Biochemist: The target is a bacterial four helix bundle protein: MKVRTYRDLEVWQVAYALCRQVYEASRGFPKEEVYGLTAQVRHAAISVPSNIAEGMGRRSTAEFIRSLRIAYGSNSELETQLLLARDLGYIAAEDYTRLEQGAASVERMLSALLVALQRRTQKRTEPAPTTGLPDHRRNMQ

The starting binder is a nanobody, numbered sequentially along its chain: QLQLVESGGGLVQAGGSMRLSCAASRNFPFMSMGWHRQAPGKQRELVAKIVGFVEIYADSVKGRFTISRDNTKNTVYLQMNSLKVEDTAVYYCAARAEDGLTYYWGQGTQVTVSS

This is the structural model for those sequences.
């Protein structure tokens, strides 16, 4: 288990911050949503960083890719629920814009990481390029 | 080849302020940009970085340093206030490529805080 290594992933850091912001924004949702949209949006928001962390703990690139795809799906679910929350008037437009920008950043980061990892799987017999990075924790190679 | 170029370093008295800049040599989509520092005899440590919309600071600089980014110029800034002698170090700009795996480093700029 490499708990500290997932905290070094920038996509995890953004997803975790977004999760906190979703909790803050959803505090103002109507009380009738406690077991409805409030619970659903919080569950989706938690799922994103949780699946990234779980995948980082795996011993194979293929299993890491699978967990990242689950995180990607949860992030898309979150985007839908945030849009609905705005349209129902539960969050102000400014807050929605910030949350949407966060989810879009997570989506782009997950997409880029997935593409890079899939290329490594397809080029198993060739060494991964080394760019002279001083980061000792390139454990996703 | 893509390069990160730091500027703004130099000598400053304790309690003073300084602003560092780091610009990419060409337009490039970075996932993150930020600053690390290395004091003599010490290991390089994170100072501050921007990842998406998230600003991350080392505990030792919170409240004193502010990181900001100008996406139109591919430039990141570090505003350093209330400088201490302990802030003396070579400050390196760092950026992570959009693939999440490739990291770029600048050559560093010296910051010296005198008492």
């Amino acid at each position: 288990m490499k708990v500290r290594t997932y905290r070094d992933l920038e996509v995890w850091q953004v997803a975790y911050a977004l999760c906190r912001q979703v909790y803050e924004a959803s505090r103002g949702f109507p009380k009738e949503e406690v077991y409805g949209l409030t619970a659903q949006v919080r569950h989706a928001a938690i799922s994103v960083p949780s699946n990234i962390a779980e995948g980082m703990g795996r011993r194979s690139t293929a299993e890491f890719i699978r967990s990242l795809r689950i995180a990607y799906g949860s992030n898309s679910e979150l985007e839908t629920q945030l849009l609905l929350a705005r349209d129902l008037g539960y969050i102000a437009a400014e807050d929605y814009t910030r949350l949407e920008q966060g989810a879009a950043s997570v989506e782009r980061m997950l997409s880029a990481l997935l593409v890079a990892l899939q290329r490594r799987t397809q080029k198993r017999t060739e060494p991964a390029p080394t760019t002279g990075l001083p980061d000792h924790r390139r454990n996703m190679q | 080849q893509l390069q990160l170029v730091e500027s703004g370093g130099g000598l400053v008295q304790a309690g003073g302020s300084m602003r560092l800049s780091c610009a990419a040599s060409r337009n490039f989509p970075f996932m993150s940009m930020g600053w690390h520092r290395q004091a003599p005899g010490k290991q390089r440590e994170l100072v501050a970085k921007i990842v998406g919309f998230v600003e991350i600071y080392a505990d030792s600089v919170k409240g004193r340093f502010t990181i900001s980014r100008d996406n139109t110029k591919n430039t990141v800034y570090l505003q350093m206030n209330s400088l201490k002698v302990e802030d003396t170090a070579v400050y390196y700009c760092a950026a992570r490529a959009e693939d999440g795996l490739t990291y770029y480093w600048g050559q560093g700029t010296q910051v010296t805080v005198s008492s």

Structural biologist: All the structures and binding effects we discuss are computed predictions, not measurements.

Biochemist: The first variant combines S32R and D99Y. Binder S32, in CDR1, hydrogen bonds to target E10, while D99, in CDR3, grazes target A112, L113 and A116. Does the pair raise, lower or preserve binding?

Structural biologist: It lowers predicted binding sharply, so the starting design remains our reference. No reliable pose emerges. Arginine may be too long for the space beside E10, but the two effects can't be separated.

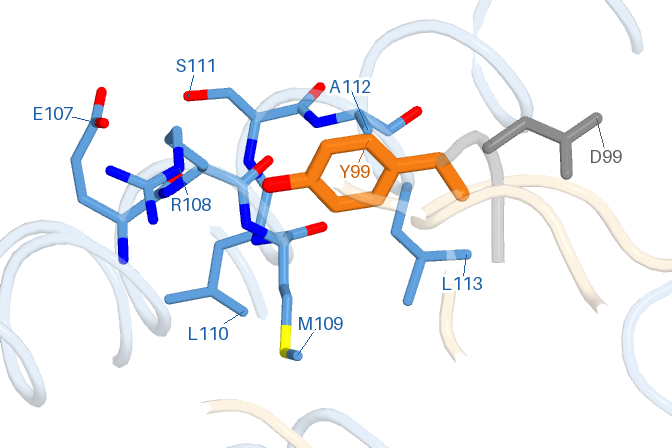
D99Y is overlaid on the reference pose near target A112 and L113, with the old side chain gray, the new one orange and target residues blue. Here and below, any dashes link polar atoms that lie close in one sampled model; the description keeps to bonds found in a majority of the models.

Biochemist: Does D99Y with V51M do anything to binding? Binder V51, in CDR2, rests against target E10 and V14.

Structural biologist: Yes, it greatly weakens modelled binding, and the nanobody's placement becomes uncertain. Methionine might crowd that spot, though D99Y could also be responsible.

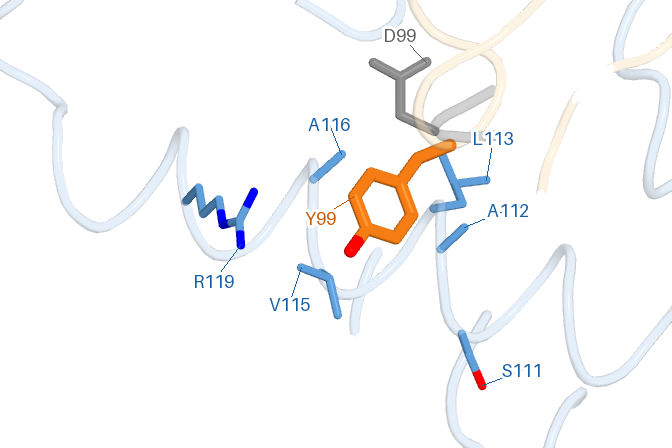
D99Y is overlaid on the reference pose beside target A112, L113 and A116.

Biochemist: Binder T102, in CDR3, has no persistent target contact. Does T102W improve or worsen binding?

Structural biologist: It worsens the prediction severely. With no dependable pose, contacts can't explain why; perhaps the bulky indole disturbs the loop.

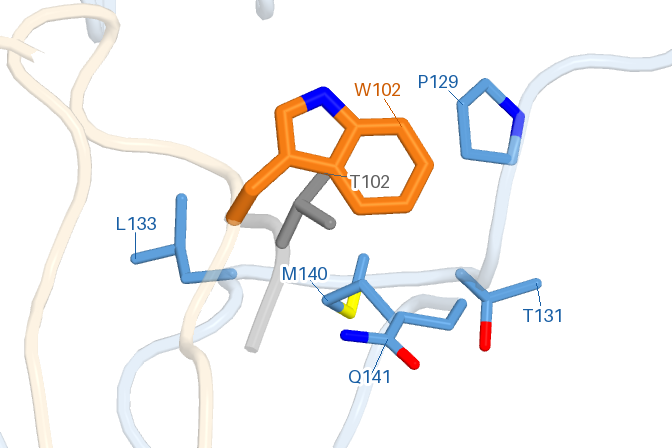
T102W is shown with target T131, L133 and M140.

Biochemist: Binder M31 lies against target M109, and G52, in CDR2, just brushes target S105 and M109. Does M31Q with G52Q bind better than the reference?

Structural biologist: Yes, predicted binding improves, and this becomes the reference. The nanobody repositions, with Q31 keeping the M109 contact and adding a hydrogen bond to target E10. Q52 meets S105 and M109 and hydrogen bonds to target R108. Glutamine can pack through its methylenes while its amide bonds, so either substitution could help.

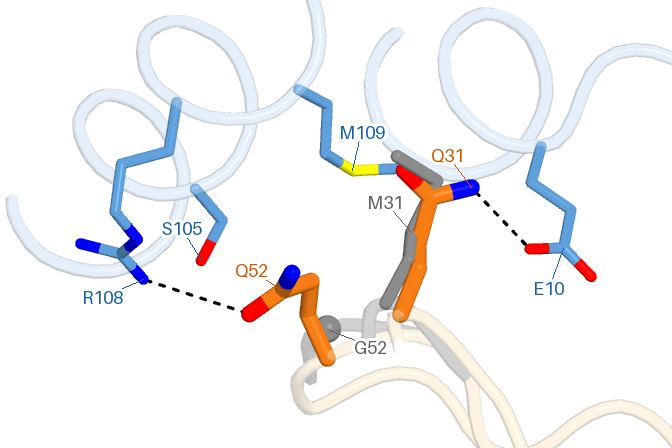
M31Q and G52Q are shown with target E10, S105, R108 and M109.

Biochemist: Is Q52V a gain-of-affinity substitution? It replaces the glutamine touching target S105, R108 and M109.

Structural biologist: Yes, computed affinity improves, and V52 joins Q31 in the reference. In an adjusted pose, valine contacts target V14. Binder F53 also reaches V14 and binder L101 reaches target R120, while binder V51 leaves M109. A compact side chain may let its neighbors settle well enough to outweigh the lost hydrogen bond.

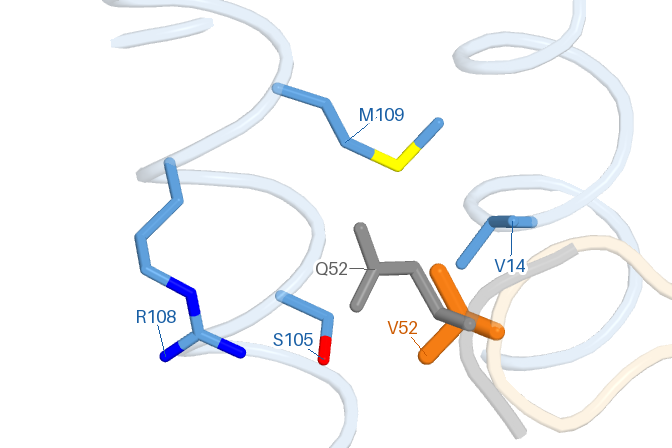
Q52V is shown with target V14, S105, R108 and M109.

Biochemist: Binder D99 still skims target A112, L113 and A116. Does D99G raise, lower or preserve binding?

Structural biologist: It roughly preserves predicted binding, and the reference keeps D99. Glycine grazes A112 and A116. Binder R96 loses its packing against target E10, and binder L101 loses target L113 and R120. Apparently the aspartate contributes little, and those losses are tolerable here.

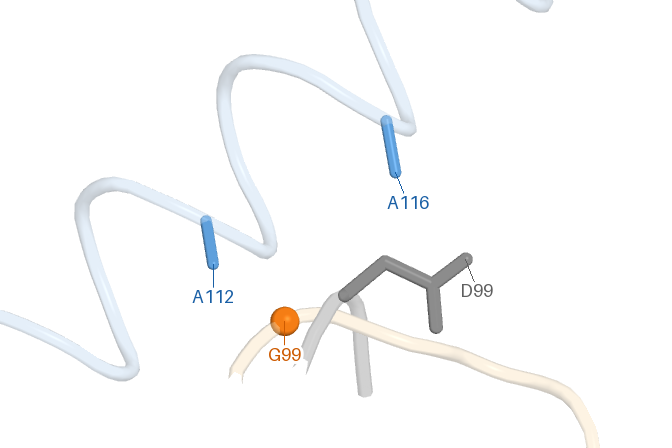
D99G is shown with target A112 and A116.

Biochemist: Binder V52 touches target V14, while G100, in CDR3, has no lasting contact. Does V52L with G100W affect binding at all?

Structural biologist: Yes, expected binding is far weaker, with no trustworthy pose. Leucine may fit poorly, or tryptophan may prevent a loop shape that glycine allows; the pair doesn't distinguish these.

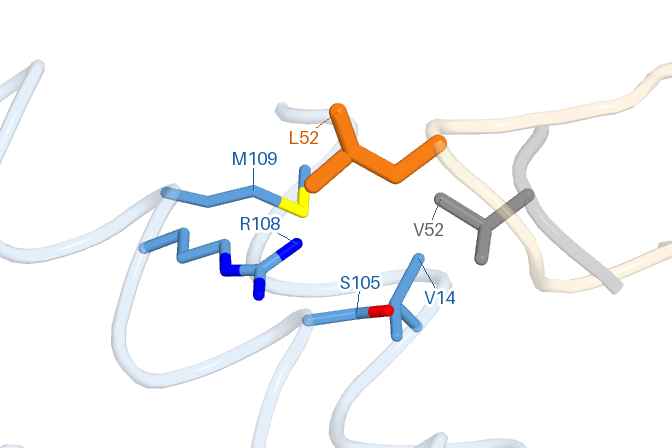
V52L is shown with target V14, S105, R108 and M109.

Biochemist: Binder Y103, in CDR3, makes only glancing contact with target E10. Can you tell me whether Y103L improves or worsens binding?

Structural biologist: It improves modelled binding, so the reference now carries Q31, V52 and L103. Leucine makes no consistent target contact, leaving the gain unexplained by contacts. An indirect effect on CDR3 is possible.

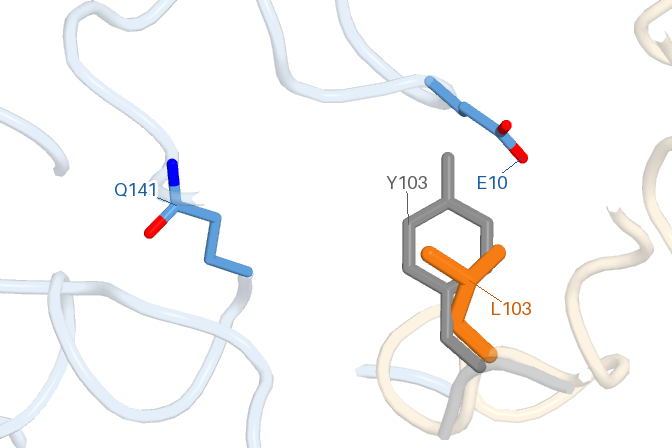
Y103L is shown with target E10 and Q141.

Biochemist: Binder R96, in CDR3, lies against target E10 and forms a salt bridge with it. Does R96L improve on the reference?

Structural biologist: No, predicted binding declines. Leucine still touches E10 but cannot pair with its carboxylate, which suggests that the positive charge matters beyond filling space.

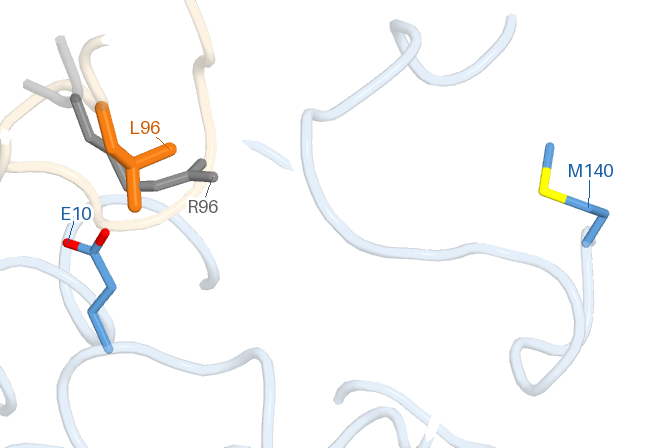
R96L is shown with target E10 and M140.

Biochemist: In the current reference, binder V52 sits against target S105. Does V52G gain affinity?

Structural biologist: No, it reduces computed affinity. Glycine holds no stable contact, although binder F53 picks up target L18. Removing the side chain probably sacrifices packing and loosens CDR2.

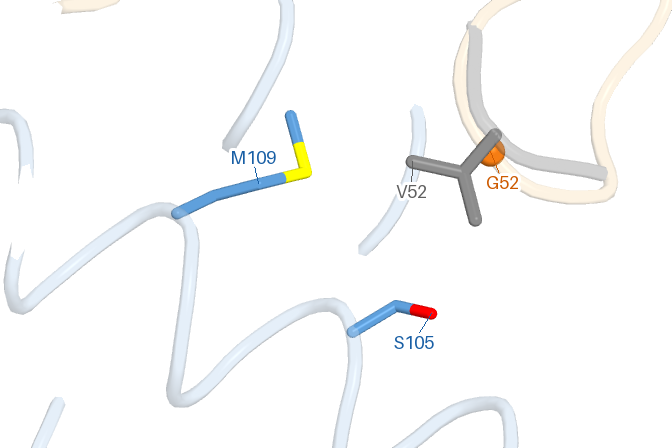
V52G is shown with target S105 and M109.

Biochemist: S32Y replaces the binder serine that hydrogen bonds to target E10. Does binding rise, fall or hold?

Structural biologist: It falls steeply in the prediction. Tyrosine presses against E10 without that bond, the binder moves, and its Q31 also loses its bond to E10. The ring seems too large for a site that suits a small hydroxyl side chain.

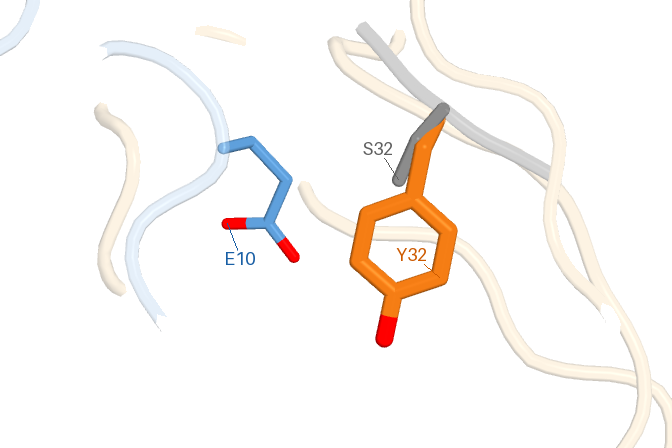
S32Y is shown with target E10.

Biochemist: Binder Q31 hydrogen bonds to target E10 and leans on target M109. Does Q31D do anything to binding?

Structural biologist: Yes, it weakens predicted binding greatly. In a changed pose, binder D31 and E98 form salt bridges with target R108, and binder L101 leaves target R120. Aspartate cannot donate the bond to E10 and probably repels it, and the new bridges apparently don't compensate.

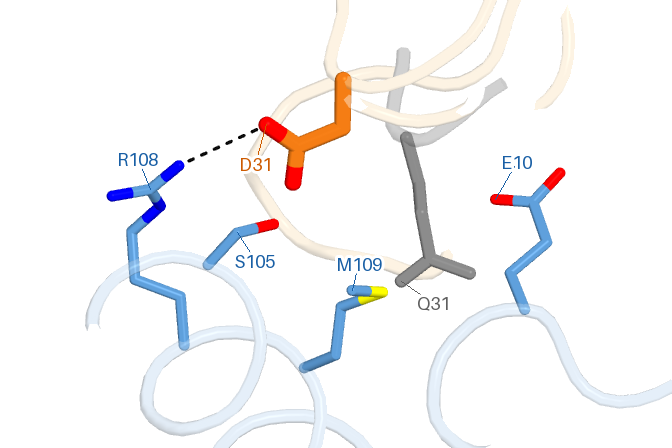
Q31D is shown with target E10, S105, R108 and M109.

Biochemist: V52I enlarges the binder valine resting on target S105. Does that improve or worsen binding?

Structural biologist: Neither; the prediction looks neutral, and valine stays. Isoleucine lightly brushes target V14, S105 and M109. Both residues branch at the beta carbon, so they may support a similar loop shape.

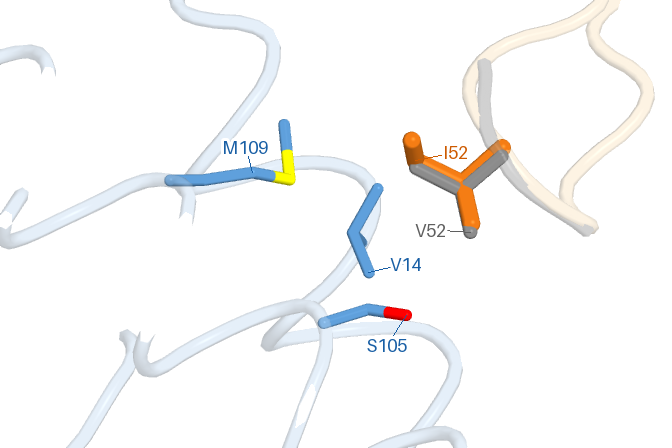
V52I is shown with target V14, S105 and M109.

Biochemist: In CDR2, V52 contacts target S105 and I56 contacts target Q13. Compared with the reference, does V52Y with I56M bind better?

Structural biologist: No, modelled binding declines. Y52 spreads across target S105, R108 and M109, and M56 touches target Q13 and V14. As the pose changes, binder V51 regains M109, but binder F53 trades target V14 and G102 for Q101, and binder V54 loses target A17. The new contacts may come at the expense of better packing nearby, though neither substitution is isolated.

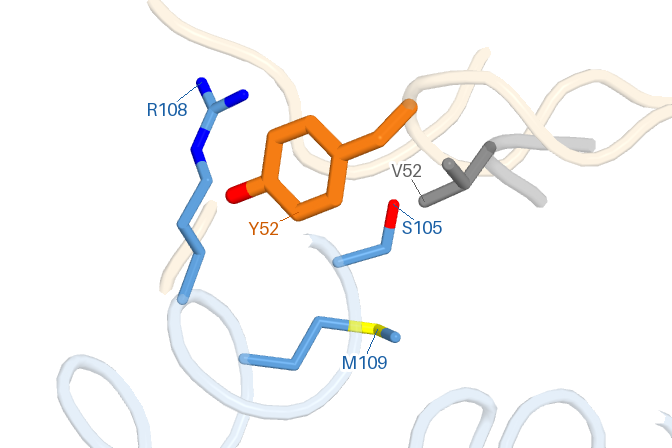
V52Y is shown with target S105, R108 and M109.

Biochemist: Binder V51 nestles against target E10 and V14. Is V51R a gain-of-affinity substitution?

Structural biologist: No, expected affinity drops a long way. Arginine forms a salt bridge with E10, hydrogen bonds to target Q13 and touches V14, while binder L101 gains target L117. But the nanobody shifts: its Q31 now touches E10 without a hydrogen bond, and its F53 loses target V14 and G102. Even a complementary charge seems costly when it displaces its neighbors.

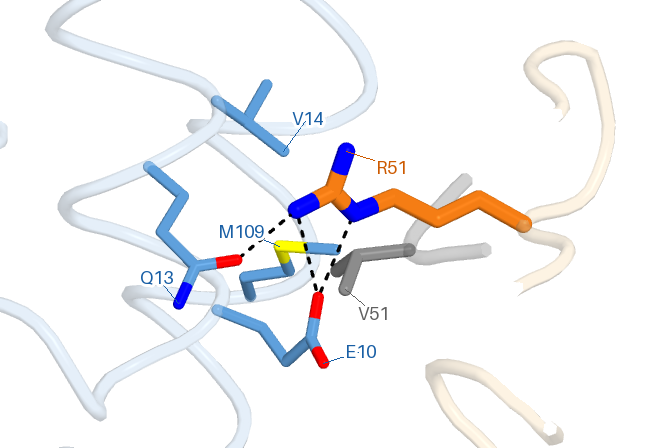
V51R is shown with target E10, Q13, V14 and M109.

Biochemist: Q31L replaces the binder glutamine that bonds to target E10 and touches M109. Does it raise, lower or preserve binding?

Structural biologist: It lowers predicted binding drastically. Leucine retains M109 but cannot hydrogen bond to E10, and binder L101 loses target R120. That R120 contact also disappears in the neutral D99G variant, so the missing amide is the likelier cause.

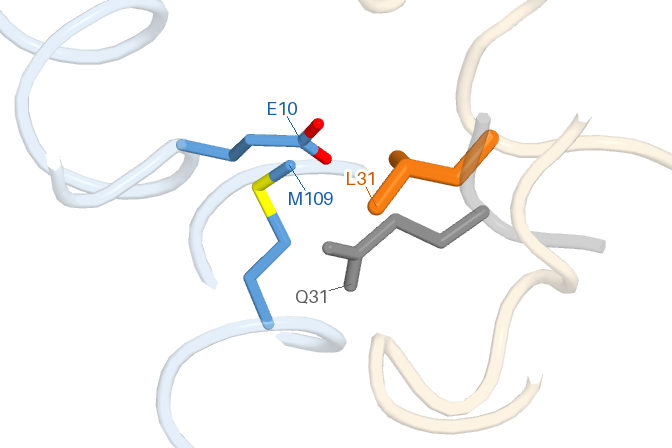
Q31L is shown with target E10 and M109.

Biochemist: Binder V52 meets target S105, and E98, in CDR3, just reaches target A112. Does V52G with E98D change binding at all?

Structural biologist: Yes, computed binding weakens. G52 has no steady partner, and D98 still grazes A112. Binder F53 gains target L18 and Q21, while binder L101 loses target R120. The decline resembles that of V52G alone, suggesting that E98D offers no rescue.

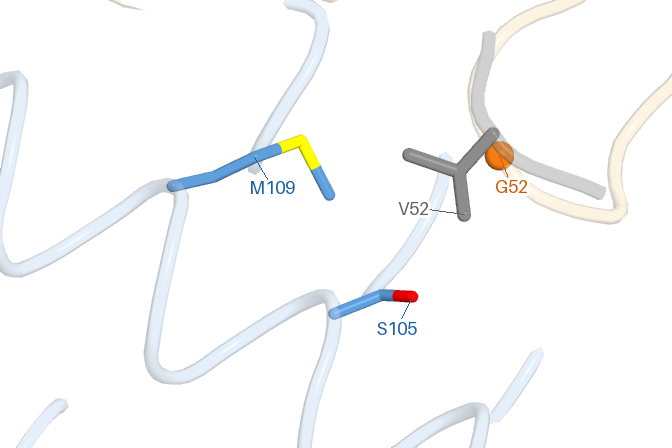
V52G is shown with target S105 and M109.

Biochemist: Binder S32 bonds to target E10, and F53, in CDR2, lies against target V14 and G102. Does S32Y with F53M improve or worsen binding?

Structural biologist: It worsens predicted binding severely, leaving no reliable pose. S32Y is already very damaging alone, so this says little about methionine at 53.

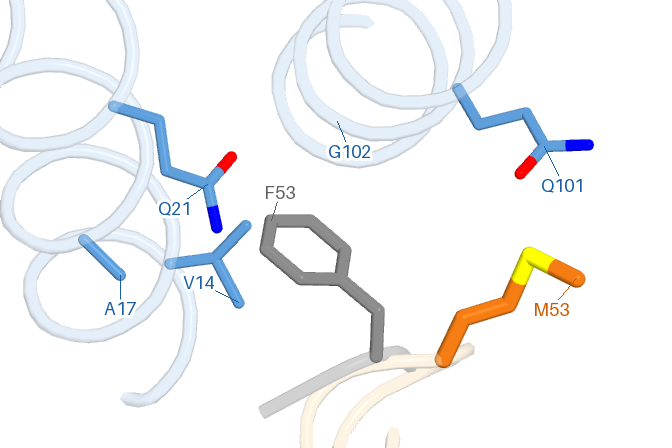
F53M is shown with target V14, A17, Q21, Q101 and G102.

Biochemist: Which design comes out best overall?

Structural biologist: The one carrying M31Q, G52V and Y103L, which has a confidently modelled interface and far better predicted binding than the start: QLQLVESGGGLVQAGGSMRLSCAASRNFPFQSMGWHRQAPGKQRELVAKIVVFVEIYADSVKGRFTISRDNTKNTVYLQMNSLKVEDTAVYYCAARAEDGLTLYWGQGTQVTVSS

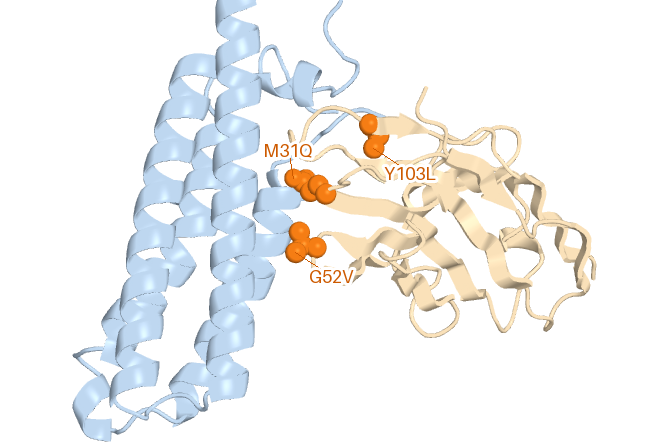
The whole final complex shows the target in pale blue and the binder in pale orange, with side chains that differ from the start as orange spheres.

Biochemist: What does this target want from a binder?

Structural biologist: The predictions favor surrounding target E10 with hydrogen bond donors and positive charge: binder glutamine at 31, a small serine at 32, and salt bridges from K49 and R96. Beside these, hydrophobic binder residues V51, F53, V54 and I56 cover the helical surface at target Q13, V14, A17 and G102, while binder L101 meets target L113, R120, T131 and M140. The case for K49, F53, V54, I56 and L101 rests on modelled contacts, since none is changed alone. Binder position 52 does best with a compact, beta-branched residue, and 103 favors leucine over tyrosine for reasons the contacts don't reveal.

The predictions argue against an acidic or purely hydrophobic residue at binder position 31, removing the charge at 96, glycine at 52, and bulky replacements at 32, 51 or 102. Above all, they favor keeping the hydrogen bonds to target E10 intact over adding contacts that disturb them.